Client: The target is a putative Se/S carrier protein-like domain-containing protein from Bacillota: MDKYCVMTFKSVSYSIKFEKRMKENGMDVKLIPVPRSISASCGMCGRFECSQRDEIERICGENKIQYEGIYEFMK

The starting antibody Fv is: VH: EVQLVESGAEVVKPGASVKMSCKASGYTFTSHNIHWIKQTPGQGLEWIGAIDPYYDSTSYTQKFKVKATLTSDKSSSTAYMQLSSLTSEDSAVYFCAREADNPSSAMAYWGQGTSVTVSS VL: DIVMTQSPASLTVSLGQRATISCRASKSIKWYIFNVLHWYQQRPGQPPKLLIYLGSNLDSGVPARFNGSGSGTDFTLNIHPVEEEDAATYYCQHIIDEPLTFGSGTKLEIK

Here is the predicted structure of the unmutated complex.
């Protein structure tokens, strides 16, 4: 069973920074609207294969990118 | 109620340094970034930079990287900006601003401004 | 750096009429579904006040006579009907990339 992960951010600025830094580090991420199952609020979050989670979290820490949470979904 | 209270006006000599403060209240200090904006008569608003007090990480407009140093003190919920090697071009009003509660990253809360006058 | 060009630099509008303020970005500031542009009002002697975020969303407490529109590089702030309290300078700002530059400002006077 393949899973994908969704990372949520406090603000649009952090979502933009996330996209930029992940591209610079060769991570395969997509920006998607926040799933309604997580929140009704407007925003973008990062979608990626859960196998990349540890590396993505490390890059966020190194680049001082605040995120609110990570959620797992089945494909 | 979110409030940002800036330190008082400064009159300083060329070549000196000044450190101004932005005291935040009404929210958890580390939950939002603080931006600094310069305003000179006739030139409008210039974004100097921002600080994320959670990480103490900073970003700056290139022309201000040497001129300005942004810091914060979590224990006093205060952001600081130091300006160095002052010239008459640094005479301005300096605002601190906090990002909105919504995720827009817009600057929704502003201090009253700190006036800096550089004179010989 | 992205340059934000506002026009006109100043305008005078009769009470009750429409004021139209333009902001043009030197490159697109659309990021996915967002136009990452904000509008601020600054009355004389006061700090700026957020009016509109992400192109078209009114900040809390901002009257419905303020309207933001546009996409990509071309943005408009409309004020209709103009009231005496609207005499101020208006600034746009983008946040697509650092530095988070402001427009040059538009001064609105009421006659």
């Amino acid at each position: 069973m393949d899973k994908y992960c969704v990372m949520t951010f406090k603000s649009v600025s952090y979502s933009i920074k996330f996209e930029k830094r992940m591209k610079e580090n060769g991570m395969d991420v997509k920006l998607i609207p926040v799933p309604r199952s997580i929140s009704a609020s407007c925003g973008m979050c990062g979608r990626f294969e859960c196998s990349q989670r540890d590396e993505i979290e490390r890059i966020c820490g190194e680049n001082k990118i605040q995120y609110e949470g990570i959620y797992e979904f089945m494909k | 109620e979110v409030q940002l209270v800036e330190s008082g006006a400064e009159v300083v000599k060329p070549g000196a340094s000044v450190k101004m403060s932005c005291k935040a209240s009404g929210y958890t200090f580390t939950s939002h970034n603080i931006h600094w904006i310069k305003q000179t008569p006739g030139q409008g608003l210039e974004w100097i930079g921002a600080i994320d007090p959670y990480y103490d990480s900073t970003s700056y407009t290139q022309k201000f990287k040497v001129k300005a140093t942004l810091t914060s003190d979590k224990s006093s919920s205060t952001a600081y900006m130091q300006l160095s090697s002052l010239t008459s071009e640094d005479s301005a009003v300096y605002f601190c601003a906090r990002e909105a509660d919504n995720p827009s990253s817009a600057m929704a809360y502003w201090g009253q401004g700190t006036s800096v006058t550089v004179s010989s | 750096d992205i340059v934000m060009t506002q026009s006109p630099a100043s305008l005078t509008v009769s009470l009750g009429q429409r004021a139209t303020i333009s902001c043009r970005a030197s490159k697109s500031i659309k990021w996915y579904i967002f136009n990452v542009l904000h509008w601020y009002q600054q009355r004389p002697g006061q700090p700026p006040k957020l009016l509109i975020y992400l192109g078209s969303n009114l900040d809390s407490g901002v009257p419905a006579r303020f309207n933001g529109s546009g996409s990509g590089t071309d943005f408009t702030l409309n004020i209709h009907p103009v009231e005496e309290e609207d005499a101020a300078t208006y600034y746009c700002q983008h946040i697509i990339d650092e530095p988070l530059t402001f427009g040059s400002g538009t001064k609105l006077e009421i006659k």

Where does it sit?

Consultant: On a patch running from F9 to E19, flanked by L31, G43 and M44 on one side and K64 to Q66 on the other. Antibody residues carry HC or LC, numbered sequentially along each chain; unprefixed residues are the target's. Every structure and binding outcome here is a prediction, with no measurements behind it.

Client: The first step is LC I33F, in CDR-L1, where isoleucine has no stable contact. Does it undermine the starting design?

Consultant: No, it is predicted to keep pace. The ring reaches P33 and M44, apparently without benefit, so the start remains the working design.

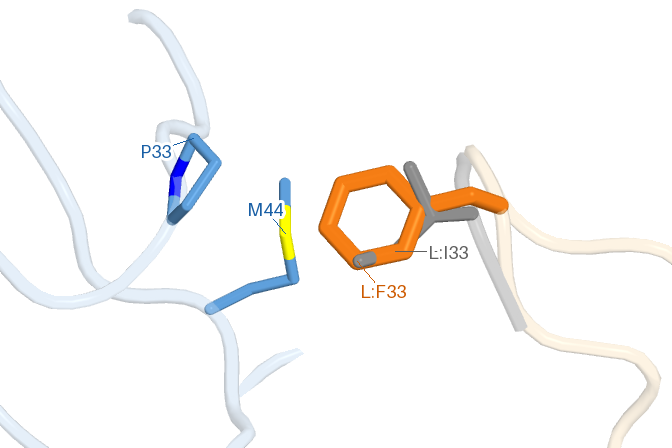
LC I33F beside P33 and M44, with the old side chain gray, the new one orange and target residues blue. Only one of the repeated predictions is pictured each time, with dashes for its possible hydrogen bonds; the description keeps to bonds found in a majority of the models.

Client: HC S105, in CDR-H3, hydrogen-bonds to S11 and S13. LC W31 lies against V12, S15, I16, L31 and M44 and hydrogen-bonds to E19. Is HC S105Y with LC W31V predicted to bind more strongly?

Consultant: No, far more weakly. No reliable pose emerges, so crowding by tyrosine and lost tryptophan coverage are only guesses.

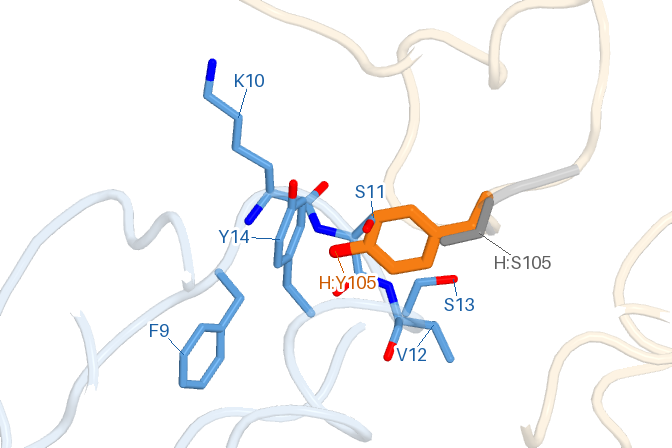
HC S105Y, overlaid on the earlier pose, near S11 and S13.

Client: HC S31, in CDR-H1, grazes K10. How does HC S31A compare with the working design?

Consultant: Its predicted affinity matches closely. Its backbone hydrogen-bonds to K10, and the serine hydroxyl seems dispensable.

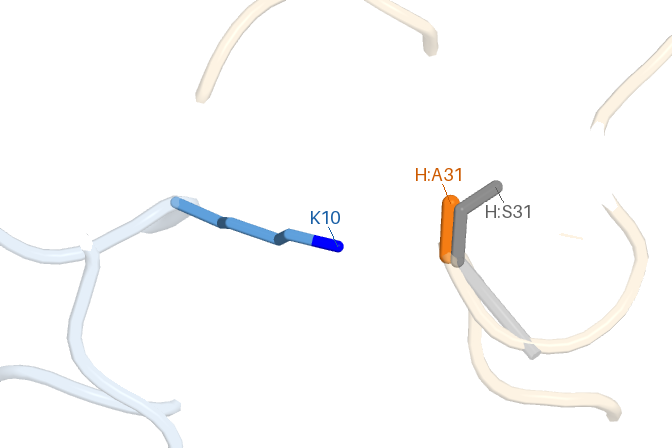
HC S31A beside K10.

Client: HC Y55, in CDR-H2, rests on K64 and Q66; HC S104 brushes V12. What would you expect from HC Y55W with HC S104L?

Consultant: Probably much weaker binding. Tryptophan keeps only K64, leucine finds no lasting contact, and LC F34 leaves G43. Either larger side chain may fit poorly.

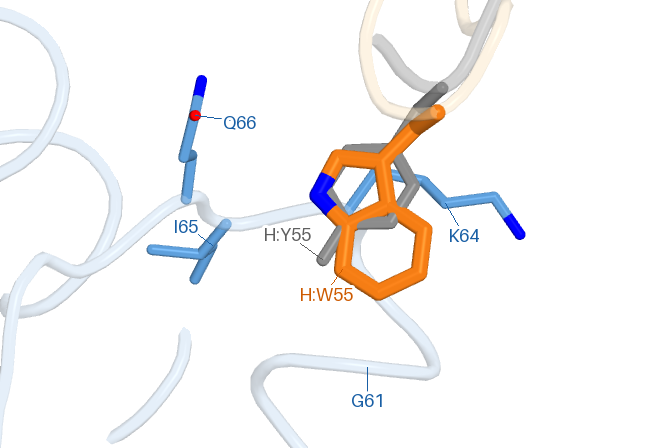
HC Y55W near K64 and Q66.

Client: Characterise HC S31T with LC W31M, replacing the serine near K10 and the tryptophan spanning V12 to M44.

Consultant: Impaired binding is predicted. Threonine's backbone bonds to K10, while methionine keeps I16, L31 and M44 but loses V12, S15 and E19. I suspect the missing ring, though the edits are not separated.

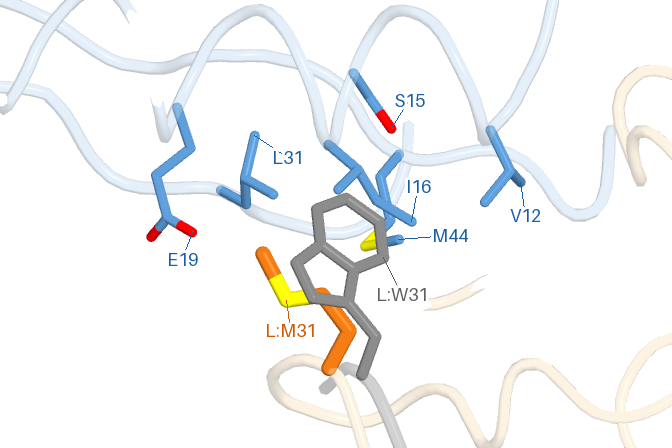
LC W31M among V12, I16, E19 and M44.

Client: HC D52 hydrogen-bonds to Y14 and Q66. Does HC D52Y undermine the working design?

Consultant: Yes, in the prediction it does. Tyrosine holds Q66 but loses Y14, and HC Y54 comes off Q66. The spot may be too tight for a ring.

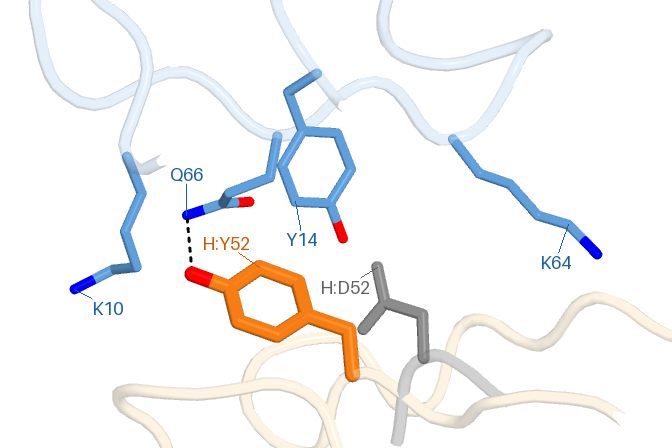
HC D52Y near Y14 and Q66.

Client: HC Y54 leans on Q66, and HC S105 bonds to S11 and S13. Is HC Y54F with HC S105T predicted to bind more strongly?

Consultant: No, it appears comparable. Phenylalanine still covers Q66 and threonine keeps the hydrogen bonds, probably preserving what matters. A new salt bridge from HC D52 to K10 brings no evident gain.

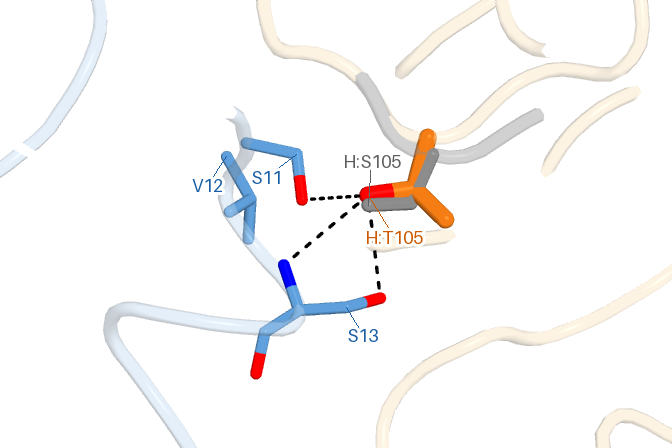
HC S105T beside S11 and S13.

Client: HC P103, in CDR-H3, shares a backbone hydrogen bond with V12. How does HC P103R compare, paired with HC Y54F over Q66?

Consultant: It closely matches the working design's predicted affinity. The V12 and Q66 contacts persist, and arginine adds hydrogen bonds to F9, S39 and S41 and a salt bridge to E68. The cost of stripping water from these groups may cancel the reward.

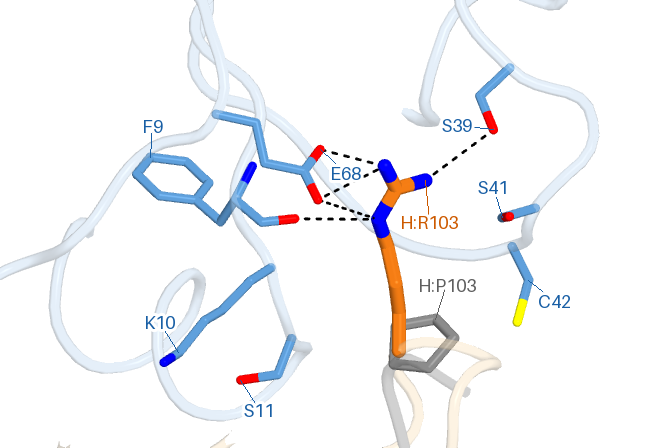
HC P103R near F9, S39, S41 and E68.

Client: What would you expect from HC Y54L with LC W31V, replacing the rings on Q66 and beside V12 and E19?

Consultant: Probably weaker binding. Leucine loses Q66, valine retains only I16 and M44, and LC Y32 slips off E19 and L31. Both replacements may be too short.

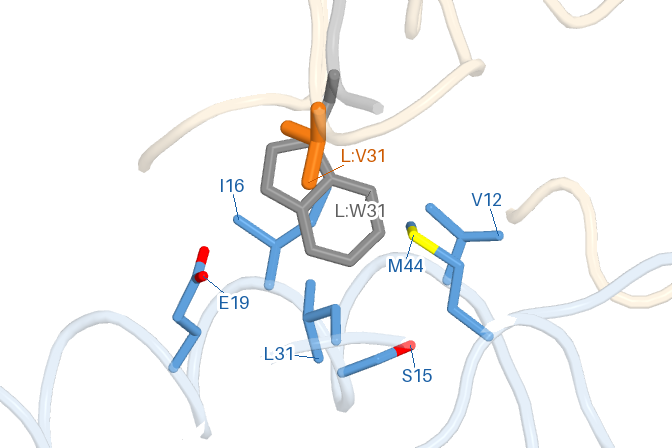
LC W31V near I16, E19 and M44.

Client: Characterise HC P103F alone, at the proline whose backbone bonds to V12.

Consultant: Improved binding is predicted, making this the working design. The backbone bond stays, the ring settles against S11, V12, G43 and M44, and LC V36 now meets V12. Burying this largely nonpolar patch likely pays better than arginine's polar contacts.

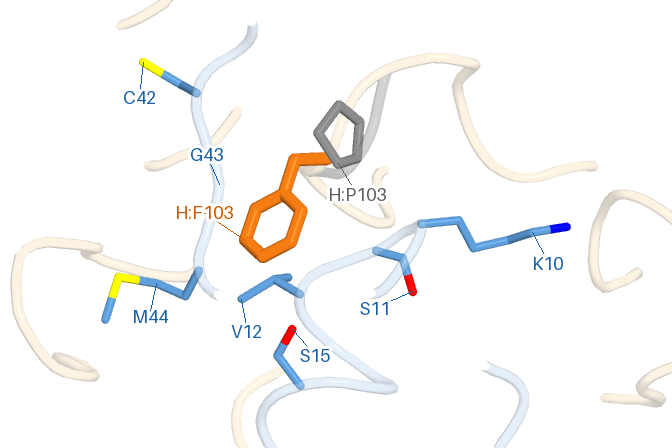
HC P103F against S11, V12, G43 and M44.

Client: HC N33 hydrogen-bonds to Y14; LC I95, in CDR-L3, skims V12, S13 and I16. Does HC N33P with LC I95V undermine the working design?

Consultant: No, it is predicted to build on it, and both edits carry forward. Proline gives up the Y14 bond, and both new residues touch only lightly. However, HC T30's backbone now bonds to Q66, while HC Y55 reaches G61 and bonds to the I65 backbone. The loops may sit better, though neither edit can be credited alone.

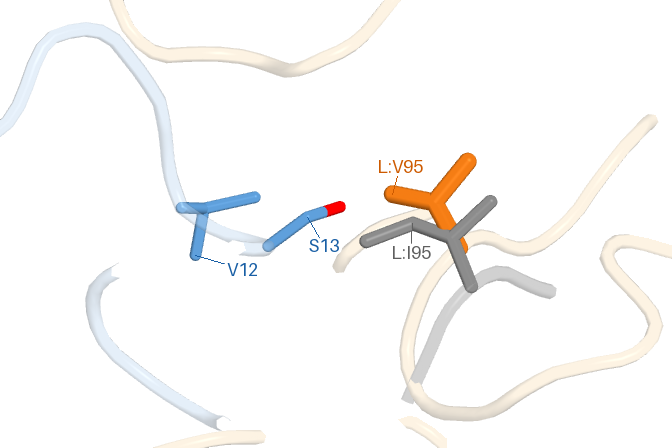
LC I95V near V12 and S13.

Client: HC H32 grazes K10 and Q66; LC W31 still spans V12 to M44. Is HC H32I with LC W31Y predicted to bind more strongly?

Consultant: No, it appears comparable. Isoleucine stays marginal. Tyrosine loses L31 and M44 but covers V12, S15 and I16 and hydrogen-bonds to S15 and E19, suggesting another polar aromatic can serve.

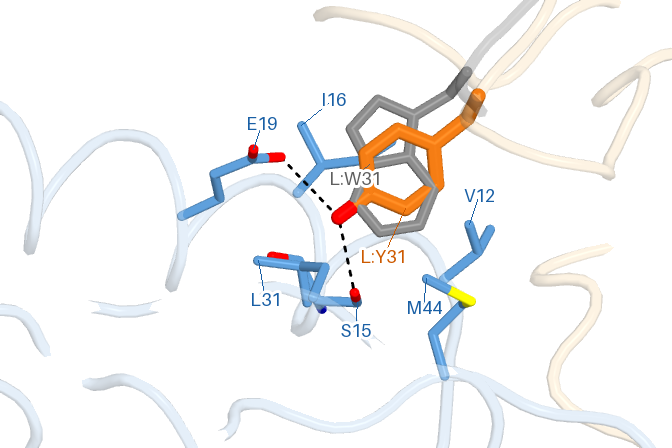
LC W31Y beside V12, S15, I16 and E19.

Client: HC Y55 now contacts G61 and K64 to Q66, and LC F34 covers G43 and M44. How does HC Y55F with LC F34M compare?

Consultant: The predicted affinities match closely. Methionine covers the same pair. Phenylalanine loses G61 and the I65 hydrogen bond but still lies along K64 to Q66, so the ring seems to matter more than the hydroxyl.

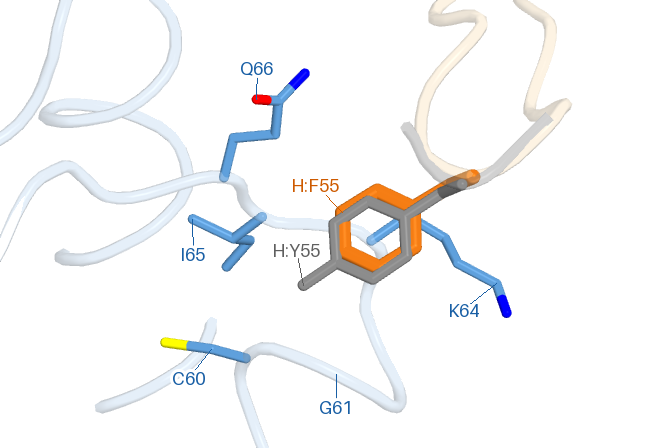
HC Y55F along K64, I65 and Q66.

Client: HC D52 bonds to Y14 and Q66; LC Y32 bonds to E19 and touches L31 and M44. What would you expect from HC D52M with LC Y32F?

Consultant: Probably a large loss of binding. Phenylalanine keeps its packing, but neither replacement preserves the hydrogen bonds. Leaving polar partners unpaired is a plausible cost, with each edit's share unknown.

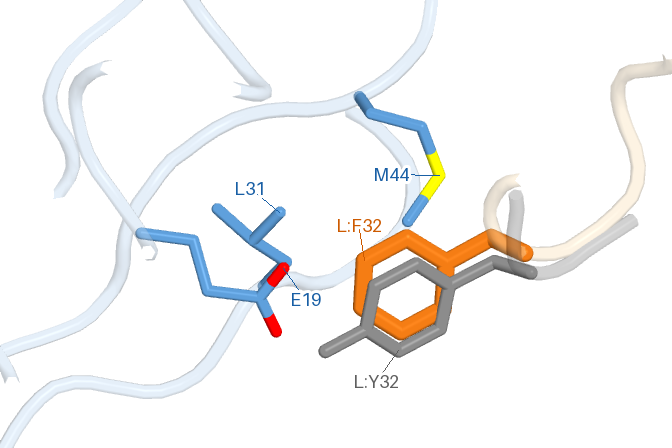
LC Y32F beside E19, L31 and M44.

Client: Characterise HC Y55T, replacing the ring along G61 and K64 to Q66.

Consultant: Impaired binding is predicted. Threonine hardly reaches K64, and HC T30 loses its Q66 bond. A hydroxyl apparently cannot replace the ring's surface.

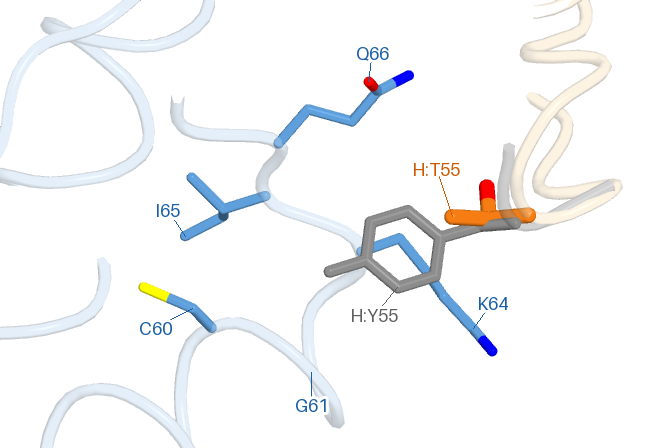
HC Y55T near K64 and Q66.

Client: HC F103 covers S11, V12, S15, G43 and M44. Does HC F103K, with HC Y55R at that K64 to Q66 stretch, undermine the working design?

Consultant: Yes, severely, by prediction. Lysine keeps the V12 backbone bond but trades the ring's packing for K10 and a salt bridge to E68. Arginine only brushes Q66, which loses its bonds to HC T30 and HC D52. Charge seems a poor substitute for the two rings.

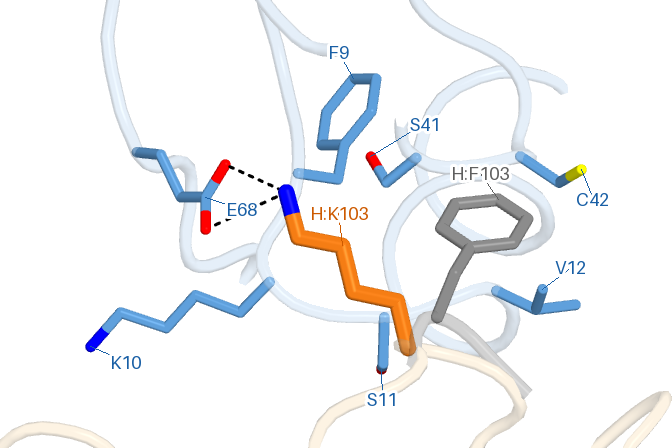
HC F103K near K10, V12 and E68.

Client: Is HC D52H, replacing the aspartate bonded to Y14 and Q66, predicted to bind more strongly?

Consultant: No, more weakly. Histidine keeps both bonds, although HC Y55 leaves G61, so the contacts explain little. Aspartate's small size or charge may matter.

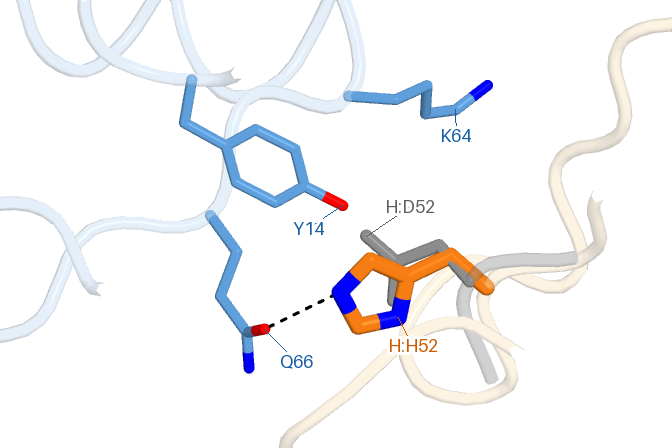
HC D52H beside Y14 and Q66.

Client: Which design is best overall?

Consultant: The one with HC N33P, HC P103F and LC I95V, predicted to bind far better than the start, with a confidently modelled interface: VH: EVQLVESGAEVVKPGASVKMSCKASGYTFTSHPIHWIKQTPGQGLEWIGAIDPYYDSTSYTQKFKVKATLTSDKSSSTAYMQLSSLTSEDSAVYFCAREADNFSSAMAYWGQGTSVTVSS VL: DIVMTQSPASLTVSLGQRATISCRASKSIKWYIFNVLHWYQQRPGQPPKLLIYLGSNLDSGVPARFNGSGSGTDFTLNIHPVEEEDAATYYCQHVIDEPLTFGSGTKLEIK

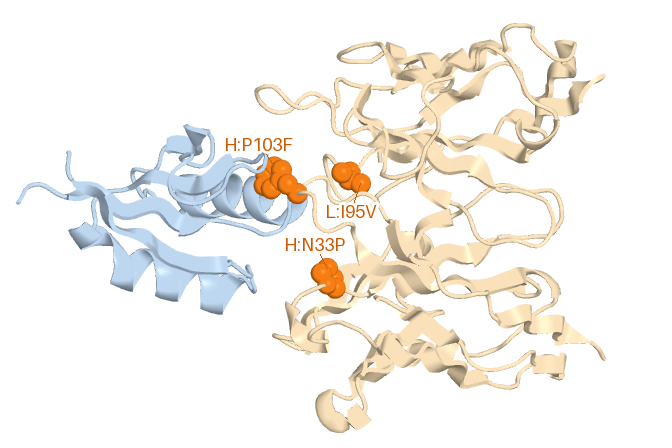
The final complex, target pale blue and binder pale orange, with changed side chains as orange spheres.

Client: What does this target want from a binder?

Consultant: The predictions favor aromatic cover held by a few hydrogen bonds: phenylalanine at HC 103 over V12, G43 and M44, tyrosine or phenylalanine at HC 54 and HC 55 around Q66, and tryptophan or tyrosine at LC 31 along the V12 to E19 helix. They favor aspartate at HC 52 for Y14 and Q66, and serine or threonine at HC 105 for S13.

From paired edits only, they also support keeping HC P33 with LC V95, tyrosine at LC 32 for E19, and phenylalanine or methionine at LC 34. Avoid enlarging HC 52, trading those rings for short or charged side chains, and assuming that extra salt bridges help.